# Designing a minibinder against holo-[acyl-carrier-protein] synthase

The target is holo-[acyl-carrier-protein] synthase from Synergistota.

Target sequence: MIKGIGIDLCDIERMKKAAARAGFVERLFSKNEIAYAGDRADAALHYAAAFAAKEALAKAGGWGLGKMGLDACEVIRTEKGPIFNFSADFQSRLDEEGINQVFLSISHESGMAAAMVVLEG

Starting binder sequence: MKLTKRERAEIALALAAKQLAKANGVKVNLDLKPELAKIVDEKLKKSNVKIKSGKEYIEYGAKEFKKEAKKD

The two are predicted to dock like this:
């Protein structure tokens, strides 16, 4: 049963400018997410994608990013694509709401990162 | 009305989400600007795409996003 659907788009160049500000990425992203993005020229793409994923998740659940909390999840990359890793507290909330599966898709094209999230229970 | 690249890409993602929702008999709020939501609803009436699961949706939505984002 579909419990929620969320989408978000994040402009990569705007994220690049924001990420250059001191403390910005540390407030939004986990140490693992920052390490994955690294010092590469395309780090902003990874930040934009992770931010879009978090926004899409918050929309899918109807929580909003503020109520969900920035520390509720992190985006990790696997051989089969991106997934969320949830804090223990947030996982408990998903369980209580009857959400058994979370699907995440991240794509980018022409300066935009896009994320899609589906909550199933 | 002329749509920007971003608007076309957002419509593509939203349309895929609405197709999934329709197939499952659920409502979704995608937080779209009213003008874009109207376009998505019109496209949904004409769509014959069947997406039943979240797994199918993420594959289809990504493909449609890239297609619309590439147009000039």
């Amino acid at each position: 049963m579909i419990k929620g659907i969320g989408i978000d788009l994040c402009d990569i160049e705007r994220m690049k400018k924001a990420a250059a500000r001191a403390g910005f990425v540390e407030r939004l992203f986990s140490k693992n997410e920052i390490a994955y993005a690294g010092d590469r020229a395309d780090a902003a793409l990874h930040y934009a994608a992770a931010f879009a994923a978090k926004e899409a998740l918050a929309k899918a659940g109807g929580w909003g990013l503020g109520k969900m909390g920035l520390d509720a999840c992190e985006v990790i990359r696997t051989e089969k694509g991106p997934i969320f890793n949830f804090s223990a507290d947030f996982q408990s909330r998903l369980d209580e709401e009857g959400i058994n599966q979370v699907f995440l898709s991240i794509s980018h094209e022409s300066g935009m990162a896009a994320a899609m999230v589906v909550l199933e229970g | 009305m002329k749509l920007t690249k971003r608007e076309r890409a957002e419509i593509a993602l939203a349309l895929a989400a609405k197709q999934l929702a329709k197939a499952n008999g659920v409502k979704v709020n995608l937080d779209l600007k009213p003008e874009l939501a109207k376009i998505v609803d019109e496209k949904l009436k004409k769509s014959n795409v069947k997406i039943k699961s979240g797994k199918e949706y993420i594959e289809y939505g990504a493909k449609e996003f890239k297609k619309e984002a590439k147009k000039d």

Every structure and every effect on binding here is a computed prediction, not a measurement.

## 1. I58L

If you try I58L in the starting binder, your first reference, what do you anticipate for binding?

Prediction: An improvement, and this variant becomes the reference.

On the binder's helix 3, isoleucine touches target F103, L104 and S105. Leucine, which branches farther from the backbone, trades L104 for target M116 and may fit this largely nonpolar patch better. The gain comes despite losses elsewhere: binder L20 and V26 leave target V118 and I2, respectively, and binder G54 loses its backbone hydrogen bond to target E120.

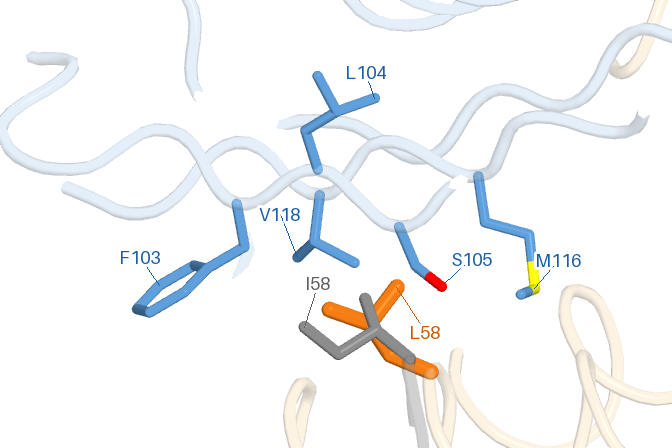
I58L, with the old side chain in gray, the new one in orange, and target F103, L104, S105, M116 and V118 in blue. These views use one predicted model apiece and draw its polar contacts as dashes; the text goes by what most predictions agree on, which may be fewer bonds.

## 2. A69Y

True or false: A69Y boosts the binder's predicted affinity.

Prediction: False; computed affinity drops sharply, and the reference stands.

Binder A69, on helix 3, rests against target E109 and hydrogen-bonds through its backbone to target S110. Tyrosine adds target M112 but loses that bond, while binder K5 parts from M112 and binder L13 from target L9. The large ring probably keeps the helix from sitting close.

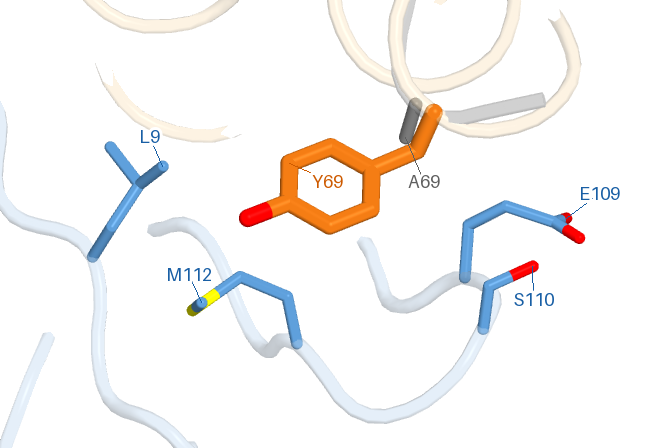
A69Y beside target L9, E109, S110 and M112.

## 3. F65Y

After F65Y, how well is this binder expected to bind?

Prediction: Probably far less well, so F65 stays.

From helix 3, phenylalanine reaches target L9, S107, H108, E109, M112 and A114. Tyrosine forms a hydrogen bond to the M112 backbone but no longer nestles against E109 or M112. The site seems to fit the plain ring too closely to accept an added hydroxyl.

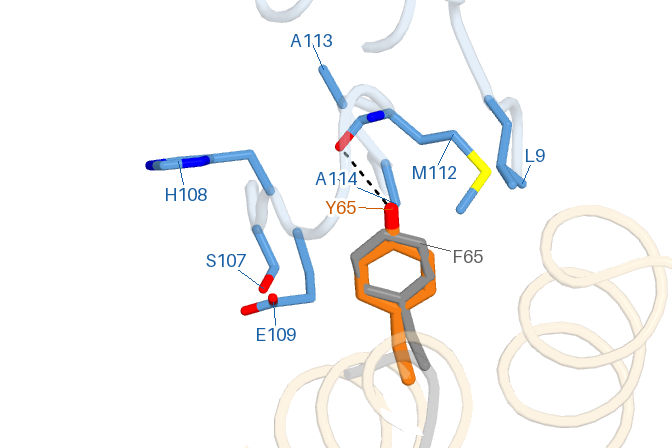
F65Y among target L9, S107, H108, E109, M112 and A114.

## 4. L58D

Is the L58D variant a gain, a loss or neutral for binding?

Prediction: A large loss. The reference keeps L58.

Leucine lies against target F103, S105 and M116. With aspartate, the binder cannot be placed reliably, so its new contacts are unknown. A likely cause is the cost of burying a negative charge beside oily side chains.

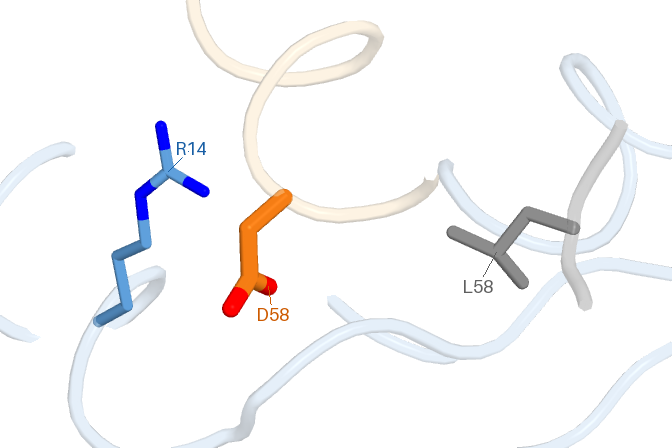
L58D, with the old binder overlaid on the new pose and target R14 drawn.

## 5. L58P+F65Y

What would you expect for binding from L58P+F65Y?

Prediction: A steep decline, and neither substitution is kept.

In the reference, these helix 3 residues cover the patches around target F103 and M112. The variant has no dependable modelled position on the target. F65Y is already costly alone, and proline may add to the damage by disrupting the helix, though its share cannot be separated.

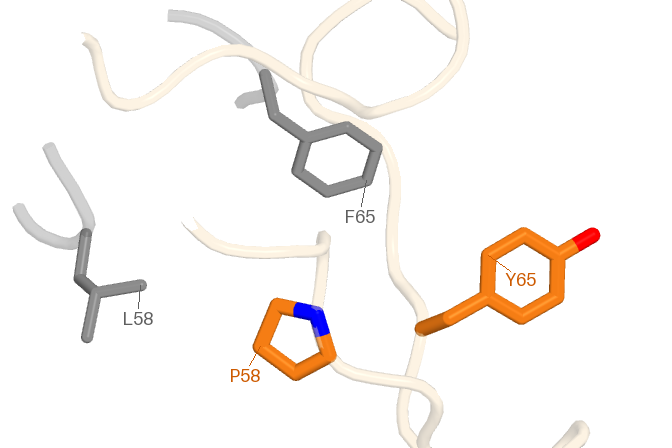
L58P+F65Y, with the old binder overlaid on the new pose and no target residue near enough to draw.

## 6. A9L+A69L

True or false: A9L+A69L raises the modelled affinity.

Prediction: False; it falls a long way, and both alanines stay.

At binder position 9, on helix 1, leucine keeps alanine's contact with target M112 and adds target L9. At position 69 it still meets target E109 but loses the backbone bond to target S110. Binder V26 regains target I2, while binder K5 loses M112. The echo of A69Y suggests crowding near the S110 loop, although either leucine could contribute.

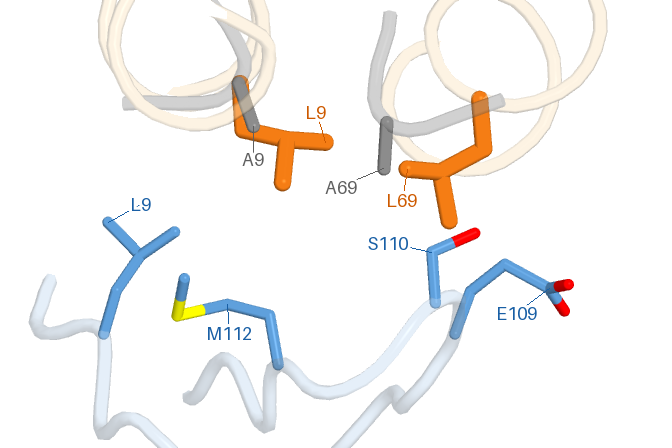
A9L+A69L near target L9, E109, S110 and M112.

## 7. G54A

How well should the binder bind once it carries G54A?

Prediction: Probably better than before. This variant is the new reference.

Glycine, on helix 3, only grazes target V118 and E120. Alanine settles against target F103 and V118. Its methyl group plausibly fills a small hydrophobic gap, and alanine also favors a helix more than glycine does.

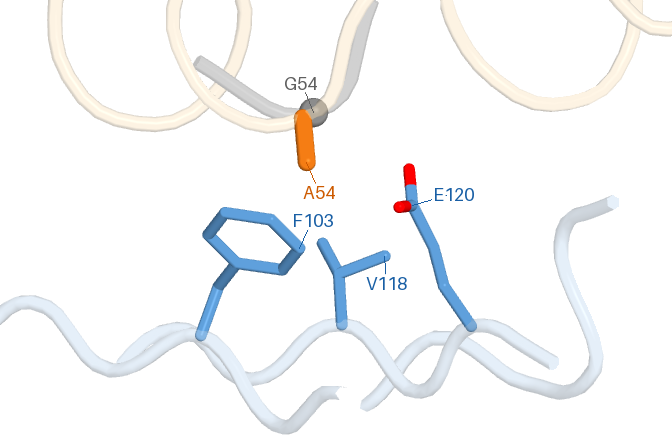
G54A with target F103, V118 and E120.

## 8. L13P+A62S

How would you label L13P+A62S for binding: gain, loss or neutral?

Prediction: Loss. The reference is unchanged.

Binder L13, on helix 1, touches target I7, L9 and M116, whereas proline retains only I7. On helix 3, A62 has little contact with the target, and serine adds a hydrogen bond to target S107. Lost hydrophobic contact and a strained helix may outweigh that bond, but neither substitution is tested alone.

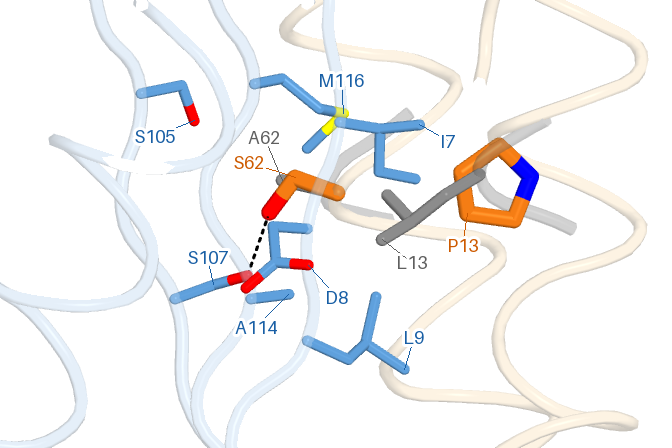
L13P+A62S with target I7, L9, S105, S107 and M116.

## 9. V26Y+Y57F

If you make V26Y+Y57F, what outcome for binding do you foresee?

Prediction: An improvement, and both substitutions enter the reference.

In a binder loop, V26 reaches only target I2. Tyrosine stretches along target I2, K3, G4 and I5 and hydrogen-bonds to the K3 backbone. On helix 3, F57 keeps the old tyrosine's nonpolar partners, target I5, M116 and V118, and binder L58 picks up target L104. Both the wider loop contact and the removal of a hydroxyl from an oily patch could help, so the credit belongs to the pair.

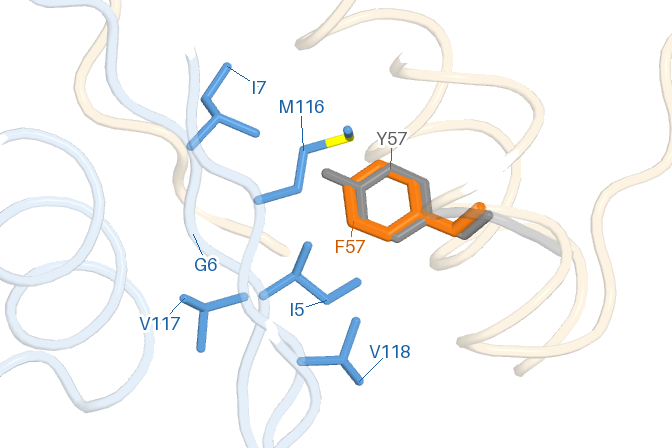
Y57F against target I5, I7, M116 and V118.

## 10. A21G

True or false: A21G strengthens predicted binding.

Prediction: False; computed affinity stays about level, and A21 is retained.

Alanine and glycine at this helix 1 position both merely brush target I5, so the methyl group appears to contribute little to the interface.

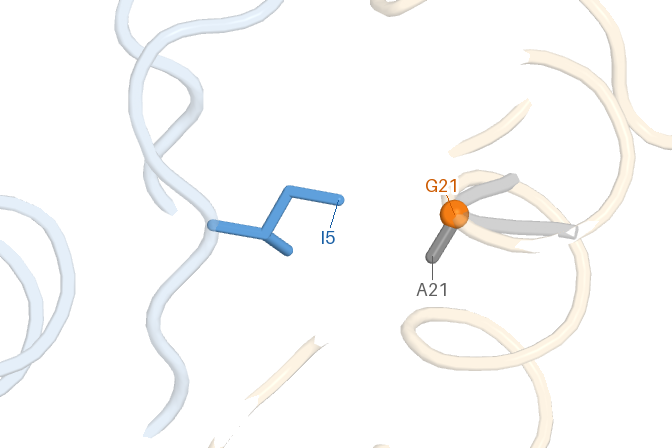
A21G next to target I5.

## 11. V28I

With V28I in place, how well is the binder likely to bind?

Prediction: Probably about as well as the reference, which stands.

Valine in the binder's loop only skims target I5. The larger isoleucine makes fuller contact with it, while binder L58 loses target L104. These small changes may cancel, or may simply matter little.

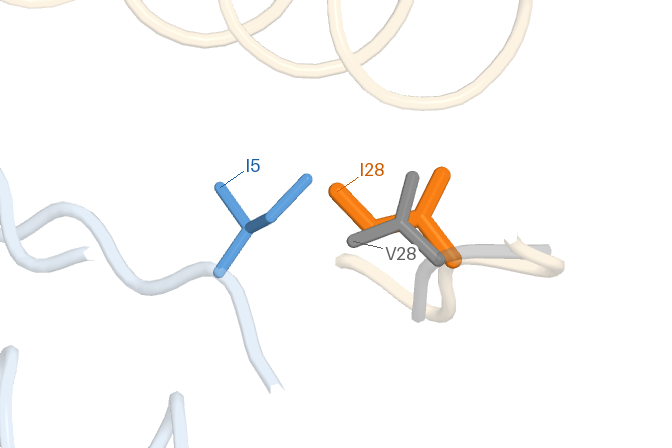
V28I beside target I5.

## 12. V28P+F65I

Does V28P+F65I count as a gain, a loss or neutral for binding?

Prediction: Loss. Neither substitution is carried forward.

Binder P28 has no lasting contact with the target, and I65 keeps only target E109 and A114 from the ring's broad footprint. Binder L20 gains target V118, but binder K5 and L13 lose target M112 and L9, respectively, and binder Y26 loses its hydrogen bond. Removing the ring is a plausible cause, although the proline may also disturb the loop.

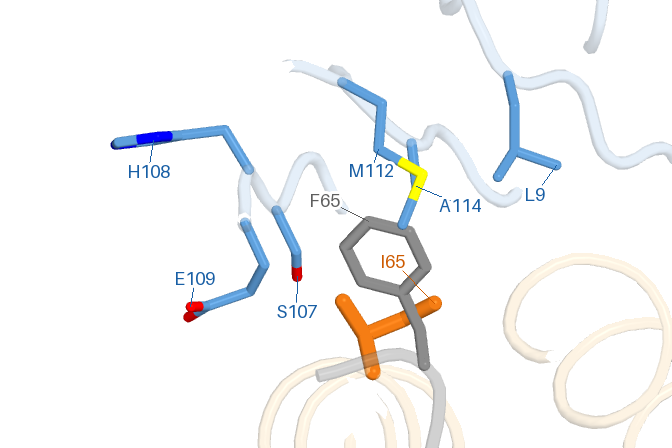
F65I among target L9, S107, H108, E109, M112 and A114.

## 13. L20I

What do you anticipate for binding if you try L20I?

Prediction: Essentially no change, so L20 remains.

Leucine on helix 1 touches target I2 and I5. Isoleucine keeps only I2, while binder L30 comes against target I7. Hydrophobic contact seems to be redistributed with little net effect.

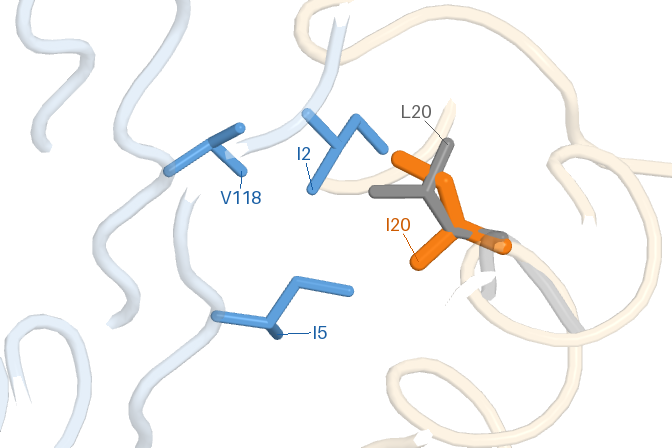
L20I with target I2, I5 and V118.

## 14. V28F

True or false: V28F increases the expected affinity.

Prediction: False; it holds roughly steady, and the reference keeps V28.

Phenylalanine extends from the loop to target I5 and I7, where valine hardly reaches I5. Binder K5 gains a hydrogen bond to the target S110 backbone, but binder Y26 loses its bond to target K3. As with V28I, more contact here brings no clear predicted benefit.

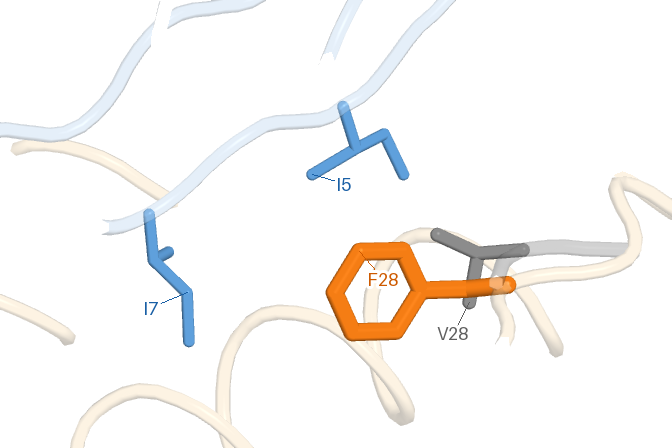
V28F near target I5 and I7.

## 15. A9W

After A9W, how well should this binder bind?

Prediction: Probably less well than before. A9 stays.

Tryptophan on helix 1 keeps alanine's contact with target M112 and adds target S110. However, binder K5 loses M112, and binder K66 loses target E109. The bulky ring may gain its contact by displacing other parts of the binder.

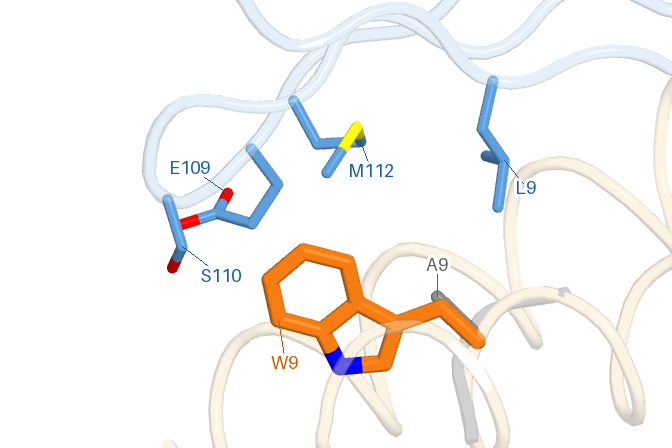
A9W beside target L9, E109, S110 and M112.

## 16. A54G+F57Y

Gain, loss or neutral: which describes binding for A54G+F57Y?

Prediction: A large loss, so the reference keeps A54 and F57.

Both helix 3 positions return to their starting residues. Glycine gives up alanine's snug contact with target F103 and V118, tyrosine keeps the same partners as phenylalanine, and binder K66 loses target E109. The result agrees with the benefit of G54A alone, but leaves the separate effect of position 57 open.

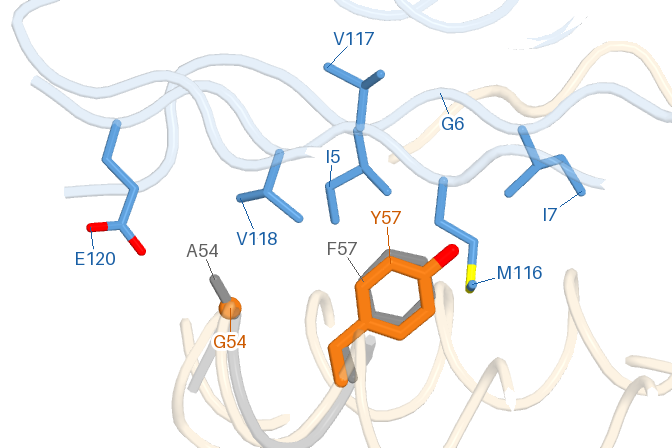
A54G+F57Y with target I5, M116, V118 and E120.

## 17. R6K

If you introduce R6K, what do you expect for binding?

Prediction: Essentially no change. R6 is retained.

Arginine on helix 1 lies against target L9 and M112 and hydrogen-bonds to the L9 backbone. Lysine keeps both contacts, loses the bond and brings its positive charge near that of target R14. The contacts do not explain why this costs so little.

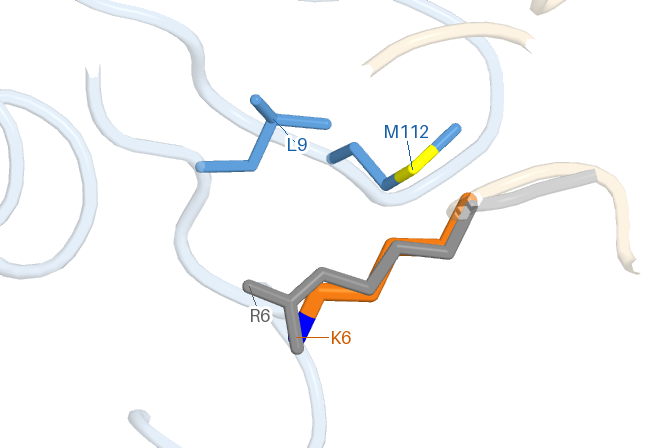
R6K next to target L9 and M112.

## 18. L58F+K66T

True or false: L58F+K66T improves the computed affinity.

Prediction: False; it remains about the same, and the reference stands.

On helix 3, F58 keeps leucine's contacts with target F103, L104, S105 and M116 and adds V118. Binder T66 touches target E109, as lysine does. The hydrophobic patch apparently has room for a ring, at least in this pairing.

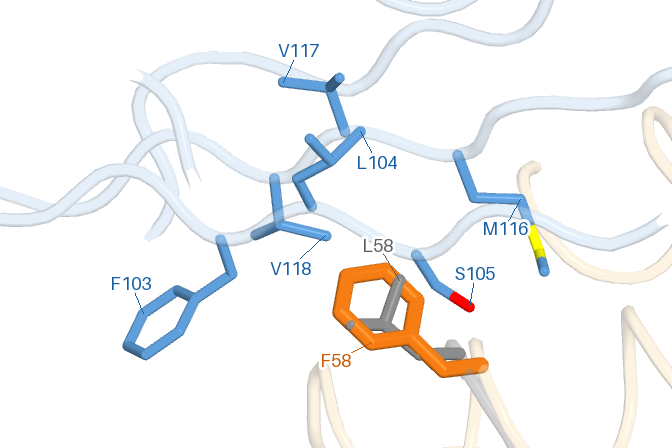
L58F against target F103, L104, S105, M116 and V118.

## The resulting design

The best design overall is variant 9, which carries V26Y+G54A+Y57F+I58L relative to the start. It is predicted to bind far better than the starting binder, and its interface is modelled with confidence.

Final binder sequence: MKLTKRERAEIALALAAKQLAKANGYKVNLDLKPELAKIVDEKLKKSNVKIKSAKEFLEYGAKEFKKEAKKD

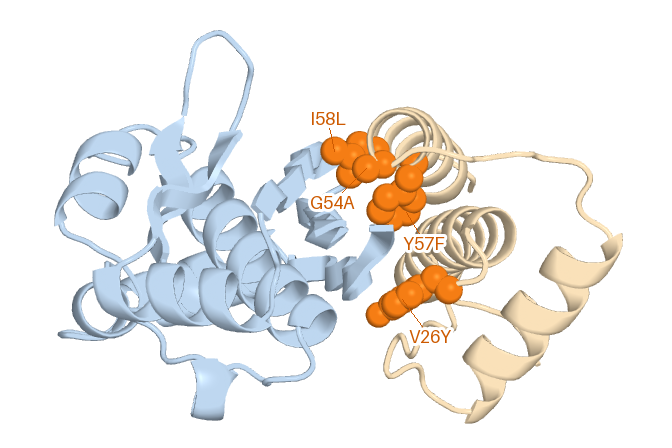
The whole final complex, with the target in pale blue, the binder in pale orange and the side chains that differ from the start as orange spheres.

## What this target wants from a binder

The predictions favor well-fitted nonpolar side chains laid across the target's strands. On binder helix 3, that means alanine at 54 against target F103 and V118, leucine or perhaps phenylalanine at 58 against target F103 and M116, and phenylalanine at 65 among target S107, E109, M112 and A114. Binder F57 and Y26 are favored as a pair, the first on target I5, M116 and V118, the second along the target strand from I2 to I5. On helix 1, the favored design keeps L13 against target I7, L9 and M116.

Near target S110 and M112, the predictions prefer alanine at binder positions 9 and 69, with the backbone of 69 bonded to S110. The single substitutions tried at binder positions 6, 20, 21 and 28 make little difference.

The predictions argue against bulk at binder positions 9 and 69, aspartate at 58, tyrosine at 65 and glycine at 54. Proline at 13, 28 or 58 and isoleucine at 65 also warrant caution, though each appears only alongside another substitution. An added contact or hydrogen bond does not by itself raise predicted affinity, especially when it disturbs the surrounding fit.